# Substitutions in a minibinder against a Rhizobium FkbM-family methyltransferase

The binder covered a mixed surface on its target, an FkbM-family methyltransferase from Rhizobium. A helix bearing both polar and nonpolar side chains lay beside strands and loops rich in aromatic and aliphatic residues. The binder, 66 residues long, met this surface with three helices and a loop. All structures and effects on binding were computed rather than measured.

Target sequence: MTANSHEYPVAVDDQQFLVRCINDVERGRAASFLSKEPETVRWLKAEMVPATVFWDVGANVGLFSLYAAILQPTAQILAFEPAAHNYASLCDNIVINGFTNIVPFSVALGQGNLAFDELHLSKVEAGSSIHHVGAKSPWAESEPVFRQPCVKVSIDSMVLDHDFPPPTLLKIDVDGLELGILDGARTVLNQVKSVLVELDANDPSEISAATNLLEQAGFRLTETSRREKTINRKLPRNHIWMNAALRPLD

Starting binder: GLLDGFVLSEKSKKFFQKYIDGVAKQSEIKSETEAKYFIISVAFLLSEEPDKARYFALMKKILDES

Each variant was made from the baseline, the best design up to that point, and compared with it. All substitutions were in the binder.

## 1. E34I

E34, in binder helix 2, lay against target H85 and A88. Once E34I was introduced, the binder was predicted to bind far more loosely, and no reliable pose emerged. Isoleucine may have removed a useful polar group beside the histidine, and its β-branched shape is also less suited to a helix.

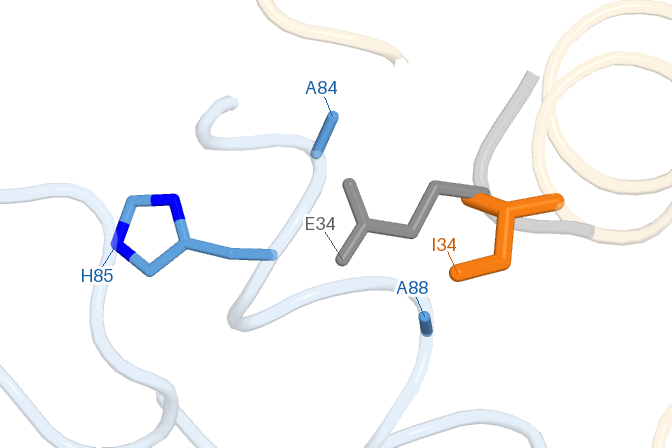
E34I laid onto the baseline pose, with the old side chain in gray, the new one in orange, and target A84, H85 and A88 in blue. The close-ups each come from a single predicted structure, whose polar contacts are dashed; the text goes by what most predictions agree on, which may be fewer bonds.

## 2. F44I+M59F

F44 in helix 2 touched target V103 and F105, while M59 in helix 3 sat among target C91, I94, V95 and P104. The pair greatly weakened the predicted interaction, leaving the binder's placement uncertain. Lost aromatic packing, crowding by a rigid ring in place of flexible methionine, or both could have been responsible.

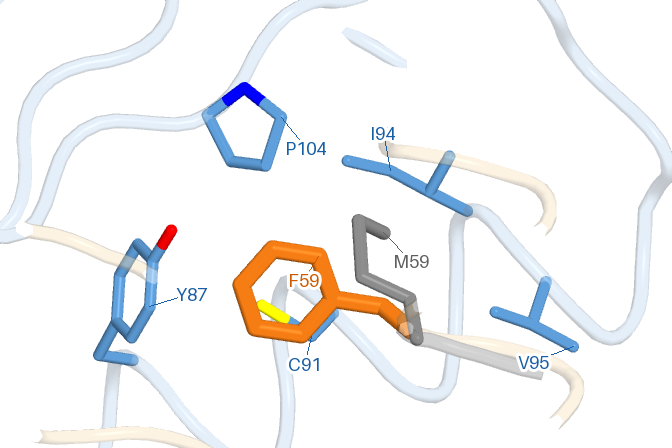
M59F laid onto the baseline pose, with target Y87, C91, I94, V95 and P104.

## 3. E34D+L46I

E34 contacted target H85 and A88, and L46 in helix 2 contacted target L114. Judged against the baseline, this variant made little difference to predicted binding. D34 kept only A88, I46 grazed L114, and binder M59 lost target I94 and V95. Set beside E34I, the result suggested that charge or polarity mattered more than reach at position 34.

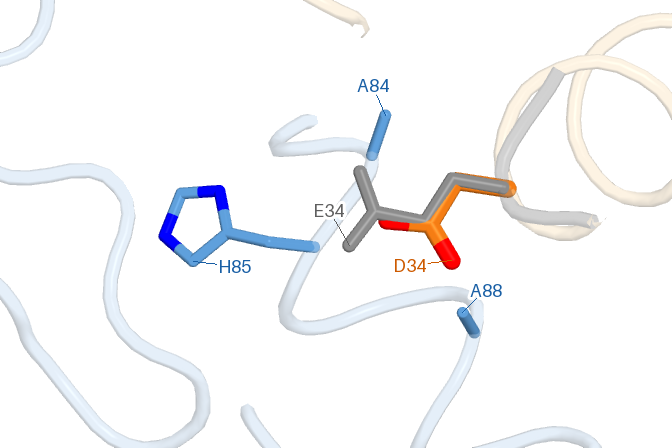
E34D beside target A84, H85 and A88.

## 4. S41I+F44W

S41 in helix 2 hydrogen-bonded to target Y87 and S106, including the latter's backbone, and F44 rested on target V103 and F105. With both substitutions in place, the binder was expected to hold far more loosely. It could not be placed with confidence. Both side chains had grown, so either may have overfilled a close-fitting site.

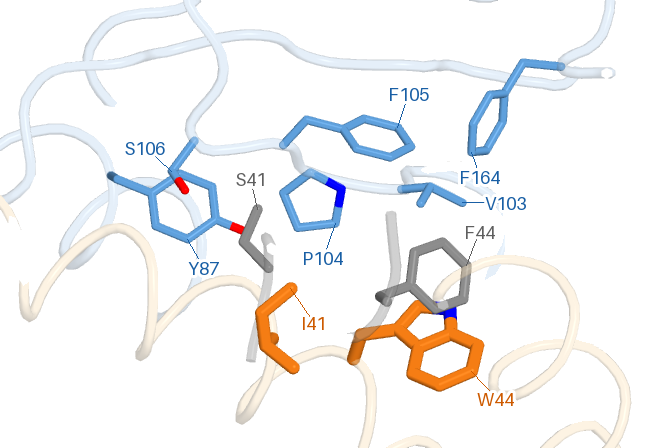
S41I+F44W laid onto the baseline pose, near target Y87, V103, F105, S106 and F164.

## 5. L46D

L46 leaned on target L114. Replacing it with aspartate left the predicted interaction about as strong as before. D46 made no lasting target contact, and helix 1 adjusted: binder K11 gained contacts with target L114 and F116, while binder F15 and Y19 lost some packing. Tolerance of a charge suggested that position 46 was peripheral.

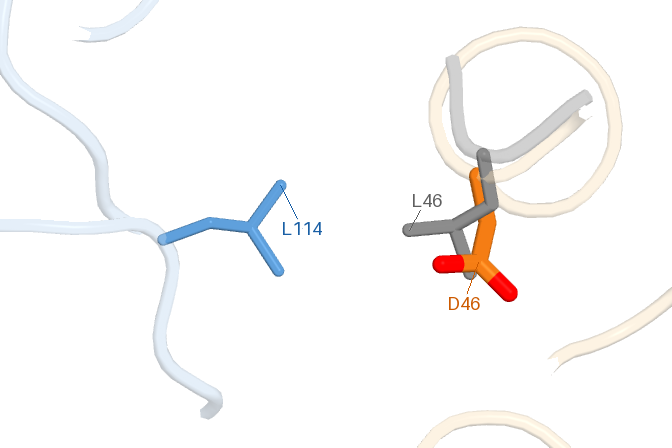
L46D beside target L114.

## 6. K30A+F44S

K30, in the binder's loop, touched target V124 and hydrogen-bonded to its backbone, while F44 covered target V103 and F105. Relative to the baseline, the pair conferred greatly diminished predicted binding, with no dependable pose. Serine could hardly replace a phenyl ring on a nonpolar patch, which made F44S a plausible cause, although its effect was not separated from that of K30A.

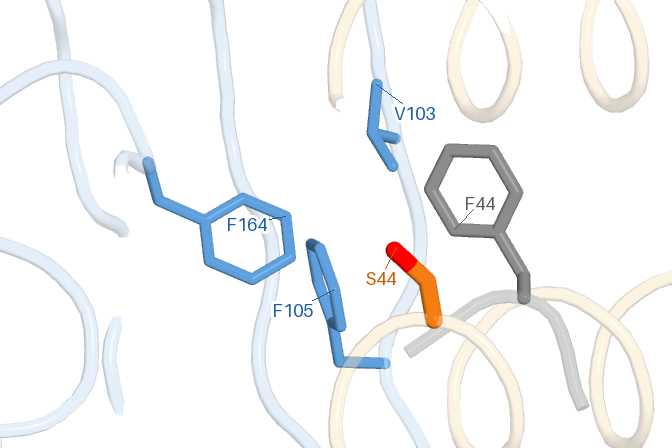
F44S beside target V103, F105 and F164.

## 7. G22Y+K60W

G22 in helix 1 only brushed target P149, and K60 in helix 3 lay on target V95. Once both became aromatic, modelled binding was far looser. No trustworthy pose remained to show why, though either large ring might have obstructed the binder's approach.

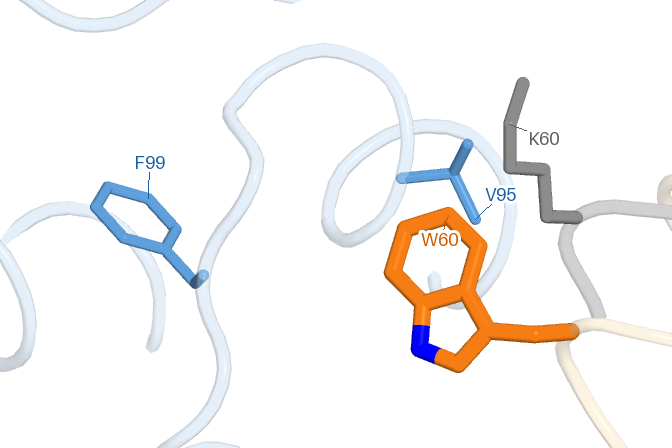
K60W beside target V95 and F99.

## 8. Y55A

Y55 in helix 3 packed against target V103 and P104, and hydrogen-bonded to target Y87 and the P104 backbone. This substitution alone greatly weakened the computed interaction, and the pose became unreliable. Alanine removed both ring and hydroxyl, so tyrosine's combination of packing and hydrogen bonding probably served as an anchor.

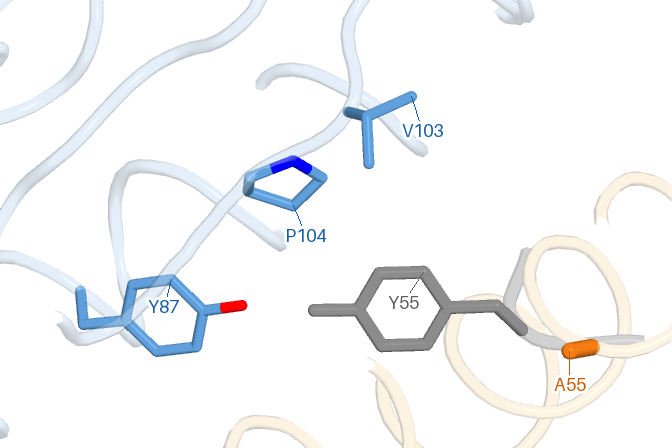
Y55A laid onto the baseline pose, with target Y87, V103 and P104.

## 9. F56L

F56 in helix 3 touched target T100, I102 and V103. Judged against the baseline, F56L improved predicted binding, and it was carried forward. L56 retained only T100, but binder F38 gained a backbone hydrogen bond to target S106, binder S41 packed on that same serine, and binder F44 reached target F164. The smaller side chain may have let helix 2 settle closer.

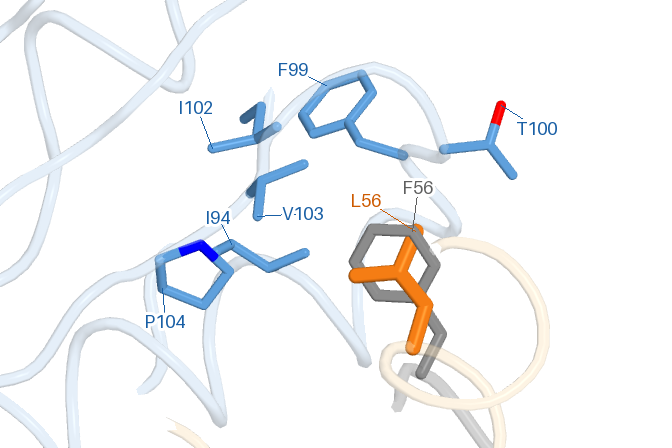
F56L among target I94, F99, T100, I102, V103 and P104.

## 10. Y19I+M59E

Y19 in helix 1 lay on target F116 and V151, and M59 nestled among target C91, I94, V95 and P104. With this pair introduced, the binder was predicted to bind far more loosely, and its position was unresolved. Burying glutamate in a nonpolar hollow would likely be costly, but loss of the tyrosine ring could also have contributed.

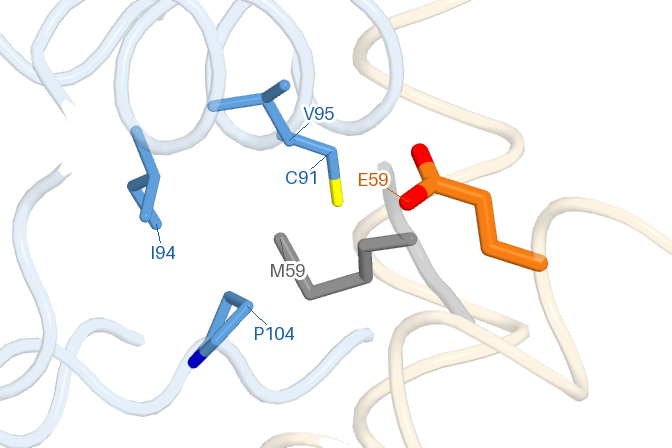
M59E laid onto the baseline pose, with target C91, I94, V95 and P104.

## 11. F16L+L63R

F16 in helix 1 had no persistent target contact, whereas L63 in helix 3 touched target D92 and V95. Together the substitutions strengthened the predicted interaction, and both entered the baseline.

L16 stayed off the interface. R63 preserved the leucine's contacts and formed a salt bridge with D92, despite the like charge of target R20 nearby. Elsewhere, binder F38 and S41 lost hydrogen bonds to target S106 and Y87, respectively. The salt bridge offered a plausible reason for the gain, but an indirect effect of F16L could not be excluded.

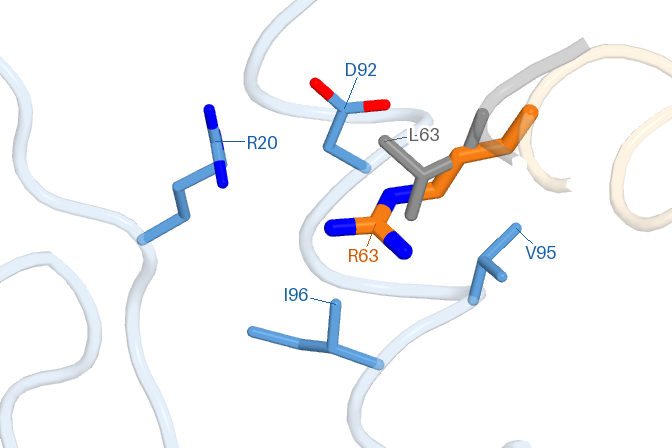
L63R beside target R20, D92, V95 and I96.

## 12. K30I+F38M

K30 by now only skimmed target V124, and F38 in helix 2 pressed on target A84, Y87 and S106. Compared with the baseline, the pair conferred improved binding in the prediction, and both were kept.

I30 packed against target A84 and Q148. M38 retained A84 and S106 and hydrogen-bonded to the latter through its backbone, while binder I29 and E34 picked up target F146 and H85, respectively. A more nonpolar loop, a more flexible side chain at position 38, or both may have improved the fit.

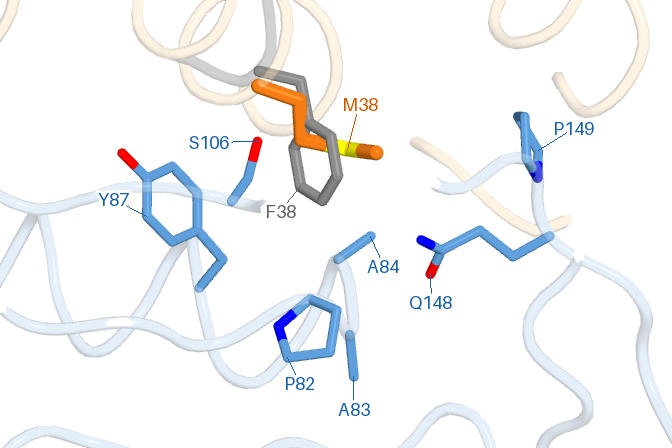
F38M near target A84, Y87, S106, Q148 and P149.

## 13. F15L

F15 in helix 1 spanned target L114, A115, F116 and V151. With leucine there, the binder was predicted to bind much as before, and the baseline stood. L15 touched only F116, and some contacts elsewhere lapsed, although binder L45 gained target F164. The contacts did not readily explain why these losses cost so little.

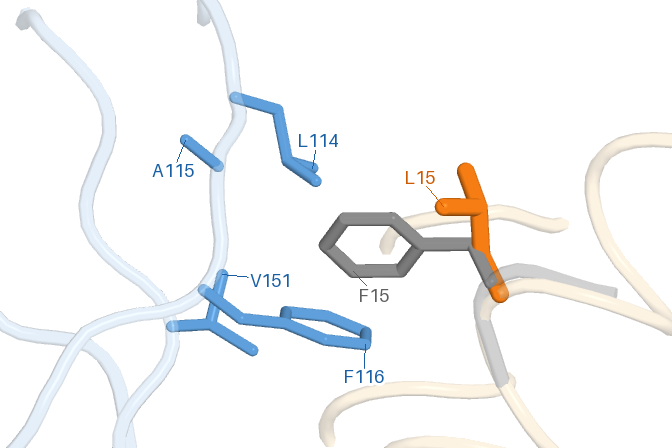
F15L beside target L114, A115, F116 and V151.

## 14. K60R

K60 rested against target V95. Exchanging it for arginine left the modelled interaction essentially alone, and the substitution was not kept. R60 made the same contact, probably because both residues offer a flexible aliphatic stem beneath a positive tip.

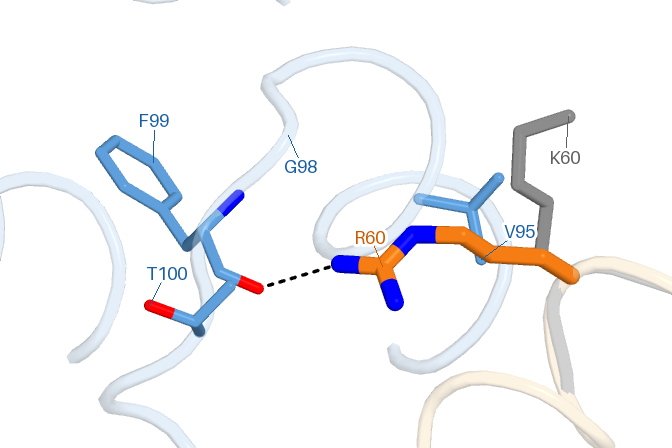
K60R beside target V95, G98, F99 and T100.

## 15. S41A+L45T

S41 touched target Y87 and F105 and hydrogen-bonded to target S106. L45, a turn along helix 2, contacted target F105, V107, L114, M158 and H162. Against the baseline, the pair brought no appreciable change in predicted binding and was not carried forward.

A41 packed on Y87, F105 and S106, while T45 touched M158 and made a backbone hydrogen bond to H162. Considered with S41I+F44W, this hinted that small size mattered more than the hydroxyl at position 41, though neither variant isolated it.

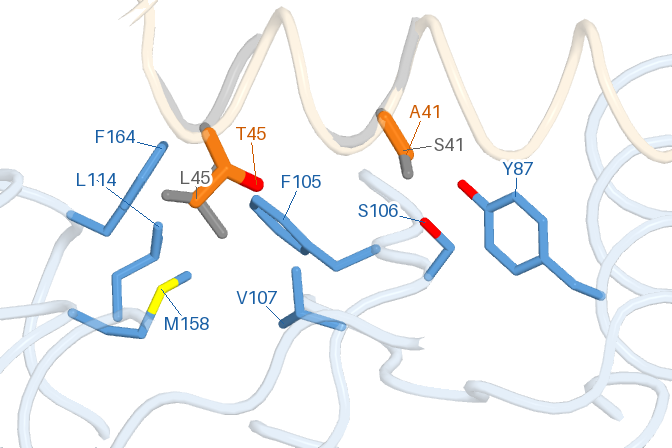
S41A+L45T among target Y87, F105, S106, V107, L114, M158 and F164.

## What the target wanted from a binder

The best design was variant 12, which carried F16L+K30I+F38M+F56L+L63R. It was predicted to bind far better than the start, with a confidently modelled interface.

Final binder: GLLDGFVLSEKSKKFLQKYIDGVAKQSEIISETEAKYMIISVAFLLSEEPDKARYLALMKKIRDES

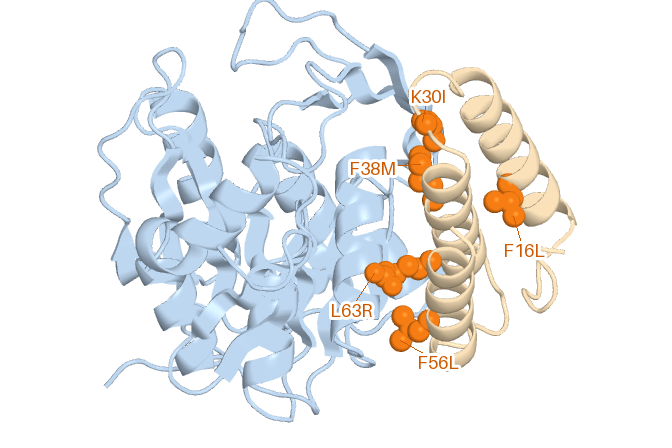
The final complex, with the target in pale blue, the binder in pale orange, and side chains that differ from the start as orange spheres.

The predictions favored an interface carried by binder helices 2 and 3. The clearest preferences were for tyrosine at position 55, against target Y87, V103 and P104, and for an acidic residue at 34, near target H85 and A88. Paired substitutions pointed less firmly to phenylalanine at 44, a flexible nonpolar residue at 59 and a small one at 41.

Leucine was preferred to phenylalanine at 56, despite touching less of the target. Arginine at 63, facing target D92, was favored together with leucine at 16, as was isoleucine at 30 together with methionine at 38. Positions 15, 45 and 46 tolerated reduced packing, and 60 accepted lysine or arginine.

The predictions argued against truncating binder Y55 or placing isoleucine at 34. On the evidence of pairs alone, they also discouraged replacing binder F44 or Y19, putting a ring or a negative charge at 59, enlarging 41, and adding large aromatics at 22 and 60.